Student: The target is a PD(D/E)XK endonuclease domain-containing protein from Natrialbaceae.

Target sequence: MPSHKSNKFGTAVEKRVVDKYRLELSRSPWHDALMQNGKPVEIKSTRLEHADGEAGNFKIYEKYHRKLRRHDGYYVFGVYRPSPFKILKLKRKHSSQLPRLSWHGGGSHRGTQQAKVSIGAIF

Starting nanobody, numbered sequentially: QVQLVESGGGLVQTGGSLRLSCAASGRTDIIKIVGWFRQAPGKEREFVSSIDLVFDVTFYANSVKGRFTISRDNAKNTVYLQMNSLKAEDTAVYYCAAIVSLNVNPRKAKYYNYWGQGTQVTVSS

A model of the two together, with the target as the first chain:
């Protein structure tokens, strides 16, 4: 299953990404959209900083990442500011071009490990 | 490998304006964030303002919001602090500083890798 876009900011970033990269929404367990050439795309977003000044980060799930890799897929990463809302920057990366991921267990999300990826590692 | 030089300090009356400049040289390509801090006699250095050069986002201390504006001129590798409606409490040595990494709180002096030597701003009635 793809990650849920449970808040208005994630939904807004998704819409902008779809428009900018001319994607077609096509939800499945491991991606959110397709490129025009049929390659799968997973859309990830985070805020630049939280209210306490801590930086945002992206969360990547191992099971879905490996499937995206097997299908030669892409991520689109977005960074936004919630107040006033603004999408600050977007970046598309091939799934093979992520920094080294440190997998952590213990999440209940579909029995898969996860990694936190810093904004600086992407941008 | 980065040098920062402040200029534009001086004496100004309450209600007046001043524009500080922070000229960067050396490895300016690695600079991610430029910030301004100030220190009054007997006080700790405090955050004033910063600009994130990657995401084009500005930050301000509450005490200066609405009065100070941070901006940049990339062609000149210079960041400016426009200070309007100056008050006596703005009197301080102003320091320019730079961060070369992301994912840090730009309001905290400890994350700034390079510092200028400071420029005095004095606000009198």

Tutor: All structures and binding effects here are predictions from computer models, not measurements.

Student: What does F55V+F59L+N103D do to the nanobody?

Tutor: Binder F55 sits in CDR2, against target L48, V79, L88, K89, I119 and F123. Binder F59 rests on target E49, while N103 in CDR3 hydrogen-bonds to target S118 and the backbone of I119 and G120. The mutant is a large predicted loss, with no reliable binding pose. Valine may underfill the mostly hydrophobic pocket around F55, though the three substitutions cannot be separated.

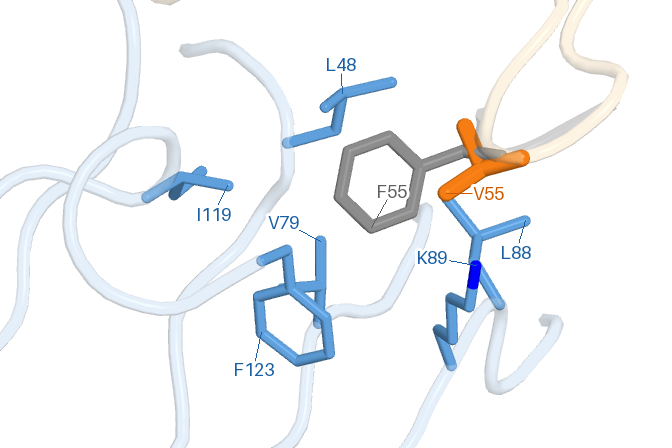
F55V overlaid on the earlier pose near target L48, V79, L88 and F123, with the old side chain gray, the new one orange and target residues blue. Dashes in these pictures mark polar contacts in a single prediction; a bond that most other predictions lack is treated as absent in the text.

Student: And D52N+N103D+P106T?

Tutor: Binder D52 has no steady contact, P106 grazes target E49, and N103 bonds to the target's S118–G120 stretch. This ranks far better and becomes the running best. D103 keeps those hydrogen bonds, and its charge may suit the backbone NH groups where a target helix begins. N52 and T106 make only light contacts, but binder N105 gains a hydrogen bond to target E54, and R107 one to the backbone of target A51. Removing D52's charge near an acidic target loop could also help.

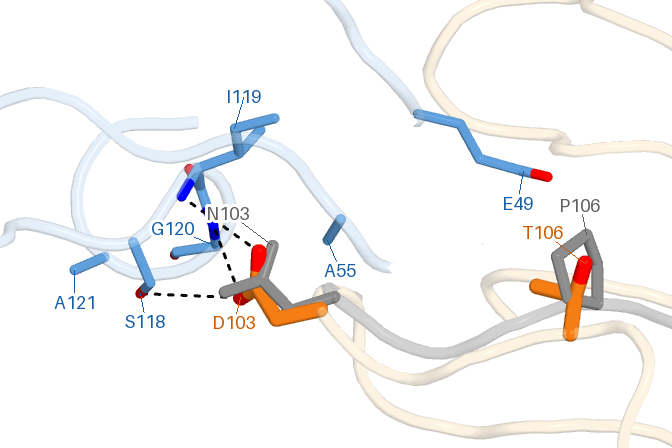
N103D and P106T with target E49, S118, I119 and G120.

Student: What about F55W+F59M+D103S on that background?

Tutor: Binder F55 fills the pocket, F59 lies on target E49, and D103 holds the helix start. The mutant ranks far worse, and no dependable pose emerges. Tryptophan may be too bulky for the pocket, and serine too short to replace aspartate.

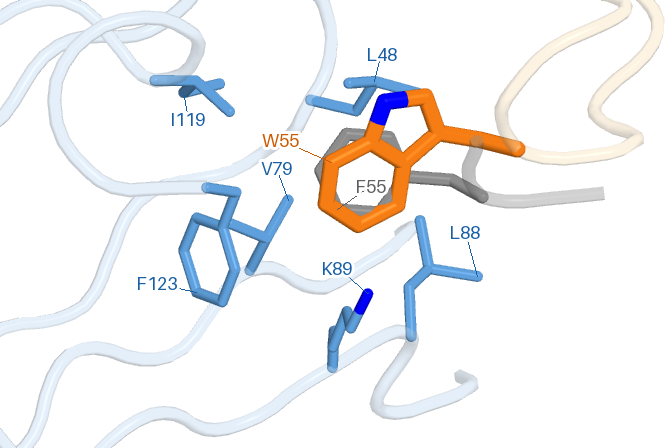
F55W among target L48, V79, L88 and F123.

Student: How does F59Y+D103E+R107V fare?

Tutor: Besides F59 and D103, this changes binder R107, which forms a salt bridge with target E49, bonds to the A51 backbone and packs against G53. It is predicted to weaken binding greatly, leaving the pose uncertain. Glutamate keeps the charge but may overshoot the helix start, and valine cannot supply arginine's polar contacts.

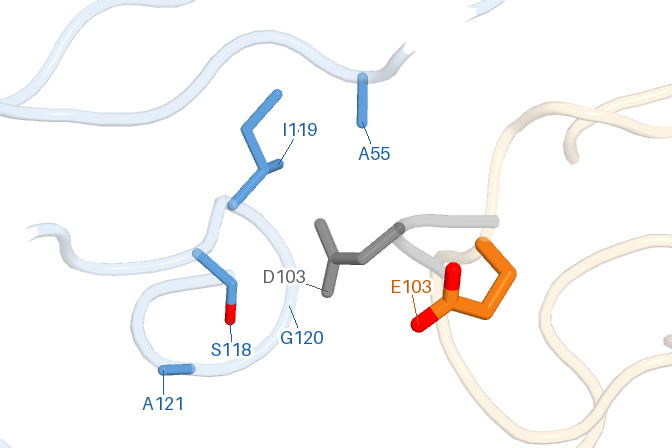
D103E beside target S118, I119 and G120.

Student: And F59W+L102I+R107S?

Tutor: Binder F59 and R107 both engage target E49, and L102 lies against target G120. The result is far inferior by the score. I102 reaches target I119 as well as G120, but W59 only brushes E49 and S107 has no steady partner. Loosening the hold on that target loop probably outweighs the added packing.

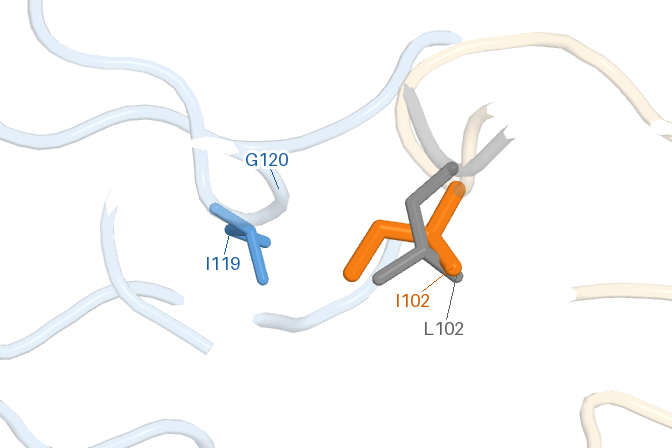
L102I with target I119 and G120.

Student: What happens with V54N+F55Y+V57L?

Tutor: All are in CDR2: binder V54 skims target K89, F55 occupies the pocket, and V57 leans on target L48 and L88. A large predicted loss follows, without a trustworthy pose. Tyrosine might bury an unpaired hydroxyl, or leucine might crowd the pocket's edge.

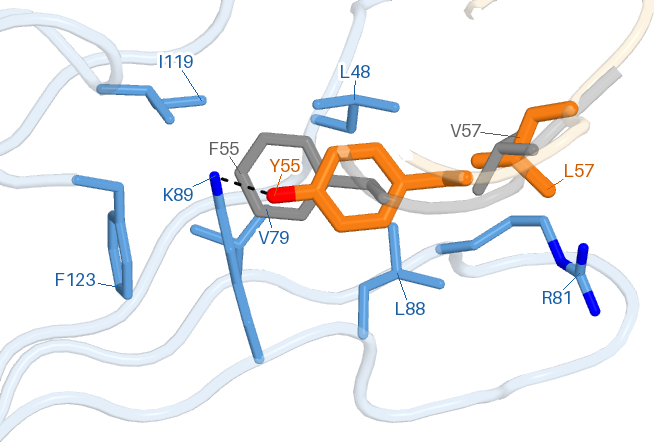
F55Y and V57L near target L48, V79, L88 and F123.

Student: What about N105E alone?

Tutor: Binder N105 packs against target G53 and E54, hydrogen-bonding to E54 and the backbone of target D52. The mutant ranks worse. E105 retains only the G53 contact, and binder R107 lets go of target A51 and G53, although V54 gains a backbone bond to target K89. Glutamate lacks asparagine's side-chain hydrogen-bond donor and is probably repelled by this acidic loop.

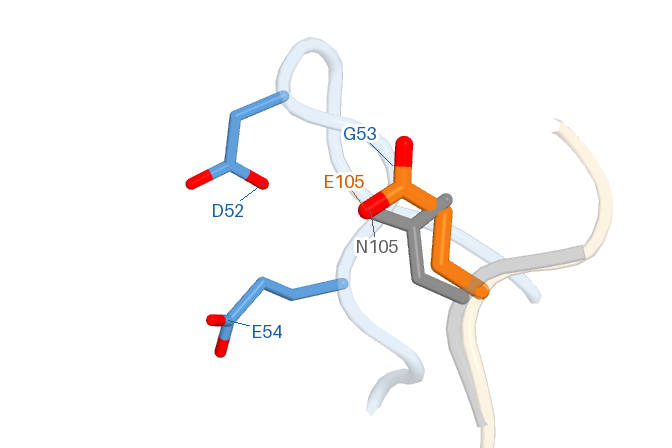
N105E facing target D52, G53 and E54.

Student: And V57A?

Tutor: Binder V57 touches target L48 and L88. Shortening it gives a large predicted gain, so this is now the running best. A57 touches only L88, but binder N52 settles against target L48, and T106 packs on and hydrogen-bonds to target E49, while R107 loses its salt bridge there. The smaller side chain may let the neighboring loops seat more closely.

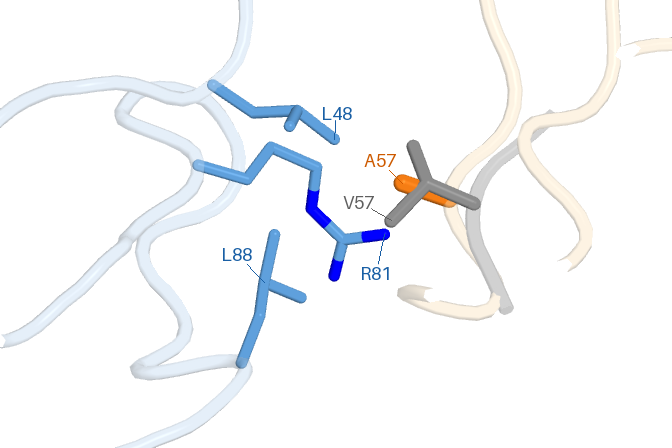
V57A with target L48, R81 and L88.

Student: What does I99S+V104I+N113K do?

Tutor: In CDR3, binder I99 and N113 have no steady target contact, and V104 just grazes target G53. The mutant is superior by the score, and all three substitutions carry forward. I104 forms a backbone-to-backbone hydrogen bond with target A55, while S99 and K113 still lack steady partners. Since that bond uses no side chain, a change in loop shape is a plausible cause, though no single substitution can take credit.

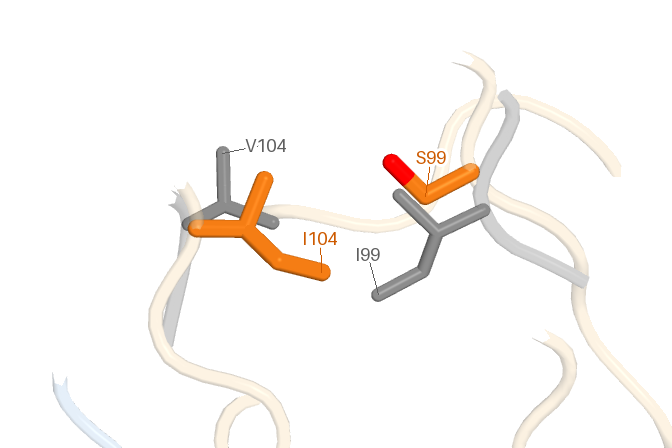
V104I and I99S, with no target residue near enough to draw.

Student: How about D103N+I104V+T106Q?

Tutor: Binder D103 bonds to the helix start and I104 to target A55, while T106 bonds to target E49 and, through its backbone, G53. This ranks far worse. N103 loses the bond to I119, V104 the one to A55, and Q106 the one to G53. Binder R107 regains its E49 salt bridge but leaves target A51, D52 and G53. That suggests the close fit along the target backbone matters more than the charge pair.

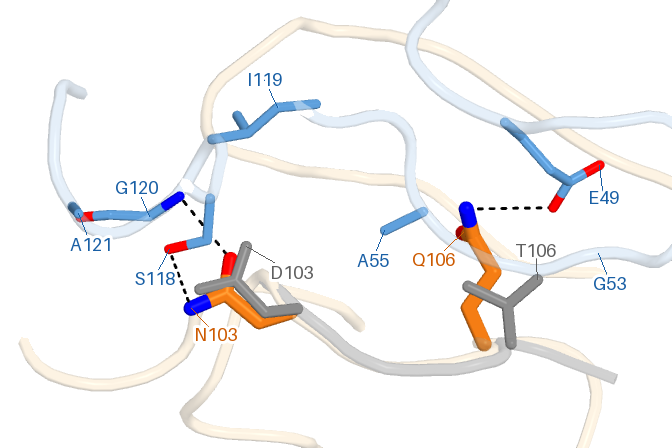
D103N and T106Q with target E49, G53, S118, I119 and G120.

Student: And D103N+T106H+R107T?

Tutor: Binder D103 and T106 make the bonds just described, and R107 bonds to the target A51 backbone while lying along D52 and G53. The mutant is predicted to weaken binding. N103 merely packs on target S118, H106 keeps the G53 backbone bond but not the E49 hydrogen bond, and T107 hardly reaches the loop. A new backbone bond from binder T58 to target R81 apparently does not make up for these losses.

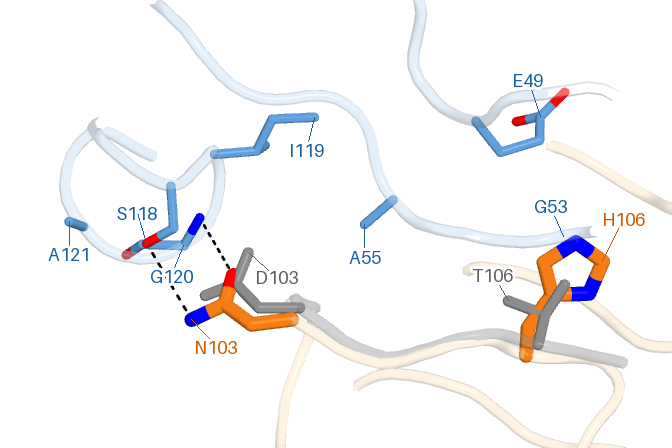
D103N and T106H near target E49, G53, S118 and G120.

Student: What does N105K give?

Tutor: Binder N105 hydrogen-bonds to both target E54 and the backbone of target D52. Lysine is inferior by the score. It forms a salt bridge with E54, but the D52 bond and G53 packing disappear, as does binder I104's bond to target A55. With glutamate also ranking worse, this position seems to favor a short, neutral amide over a longer side chain of either charge.

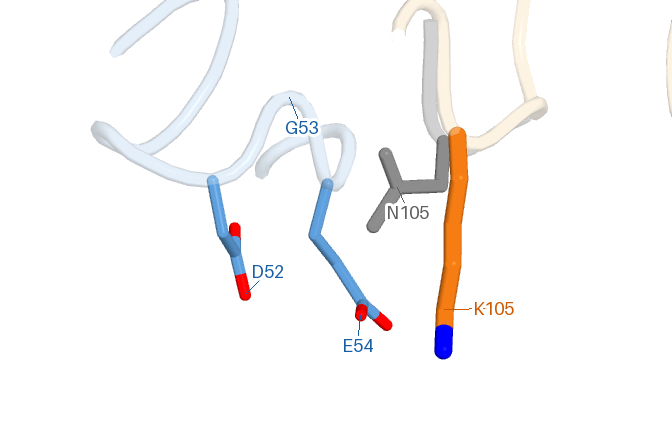
N105K beside target D52, G53 and E54.

Student: And F55Y+F59L+D103N?

Tutor: Binder F55 sits in the pocket, F59 now covers target L48 as well as E49, and D103 holds the helix start. The predicted loss is large, and the pose cannot be placed reliably. Each swap looks conservative, but together they may disturb the pocket, its edge and the helix contact.

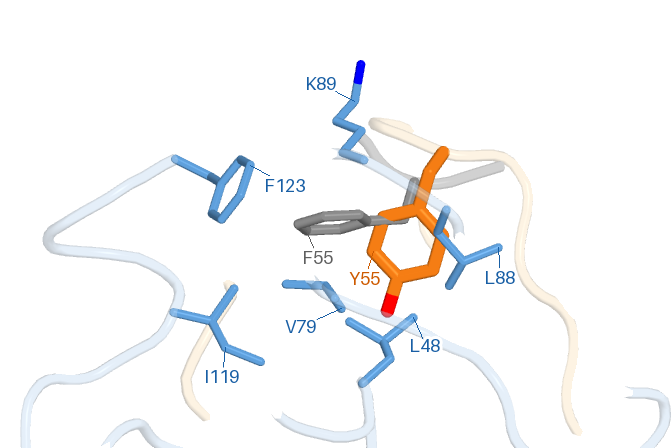
F55Y overlaid on the earlier pose among target L48, V79, L88 and F123.

Student: What about N52Y?

Tutor: Binder N52 rests against target L48. The mutant ranks about the same, so the running best keeps asparagine. Y52 retains L48 and adds packing and a hydrogen bond with target E49, and nearby CDR2 residues gain contacts too. However, binder I104 loses its bond to target A55, and T106 its packing on E49. The gains and losses appear to cancel.

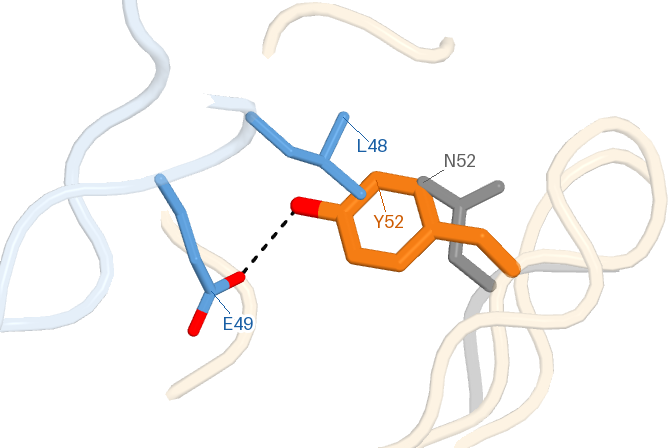
N52Y with target L48 and E49.

Student: How does F55P+I104Q+N105H do?

Tutor: Binder F55 fills the pocket, I104 bonds to target A55, and N105 grips target D52 through E54. The mutant is far inferior by the score, with no convincing pose. Proline removes the aromatic ring and constrains the backbone, while the other substitutions may unsettle CDR3.

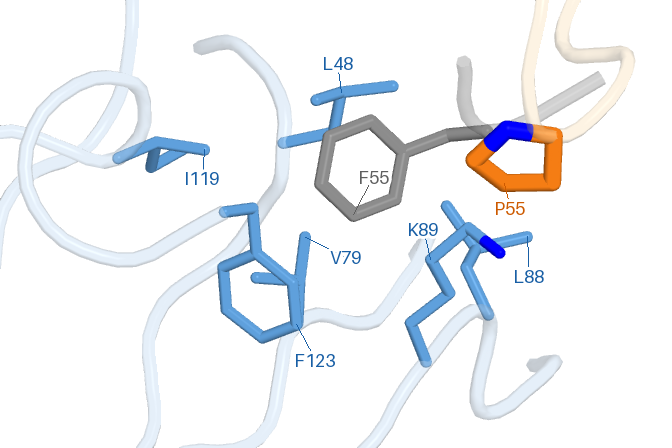
F55P overlaid on the earlier pose near target L48, V79, L88 and F123.

Student: And N52K+F55W+D103V?

Tutor: Binder N52 touches target L48, F55 lies in the adjoining pocket, and D103 bonds to target S118, I119 and G120. This ranks far worse and yields no reliable pose. Valine's side chain cannot hydrogen-bond to the helix start, and tryptophan may again overfill the pocket.

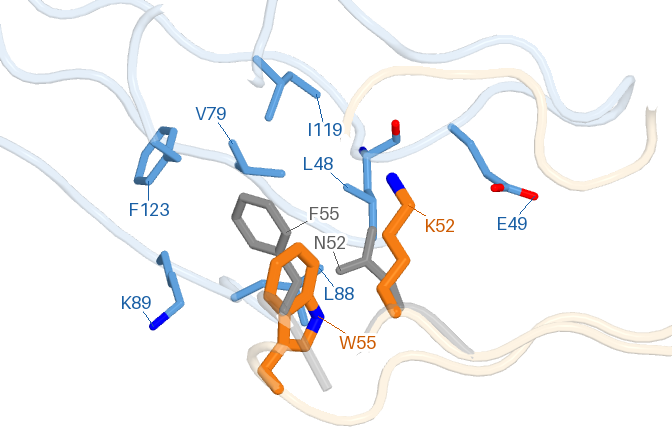
F55W and N52K overlaid on the earlier pose with target L48, E49, L88 and F123.

Student: Which design is best overall?

Tutor: The one carrying D52N+V57A+I99S+N103D+V104I+P106T+N113K. It ranks far better than the start, and its interface is predicted with confidence.

Final sequence: QVQLVESGGGLVQTGGSLRLSCAASGRTDIIKIVGWFRQAPGKEREFVSSINLVFDATFYANSVKGRFTISRDNAKNTVYLQMNSLKAEDTAVYYCAASVSLDINTRKAKYYKYWGQGTQVTVSS

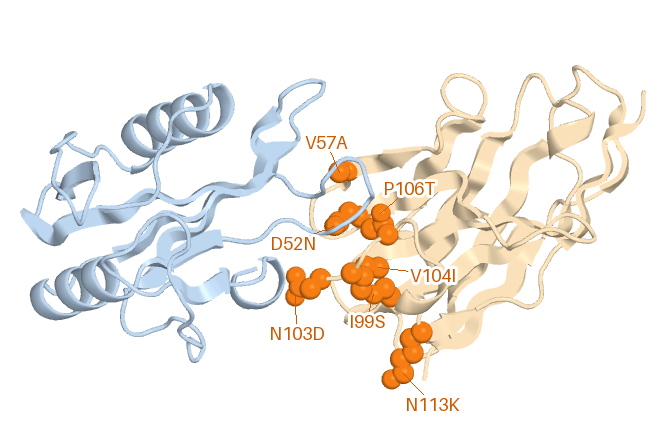
The final complex, with the target pale blue, the binder pale orange and side chains that differ from the start as orange spheres.

Student: So what does this target want from a binder?

Tutor: The predictions favor phenylalanine at binder 55, in the pocket formed by target L48, V79, L88, K89, I119 and F123. Every mutant replacing it ranks far worse, although each also changes other positions. Beside it, they favor a small alanine at 57 and retaining F59, while 52 accepts asparagine or tyrosine.

In CDR3, they favor L102 against target G120 and aspartate at 103 for the helix start, again without an isolated test. Binder I104, N105, T106 and R107 follow the target loop from E49 to A55, largely through hydrogen bonds to its backbone.

The predictions argue against resizing F55, putting glutamate or lysine at 105, shortening R107, or trading backbone hydrogen bonds for a salt bridge, even beside this acidic loop.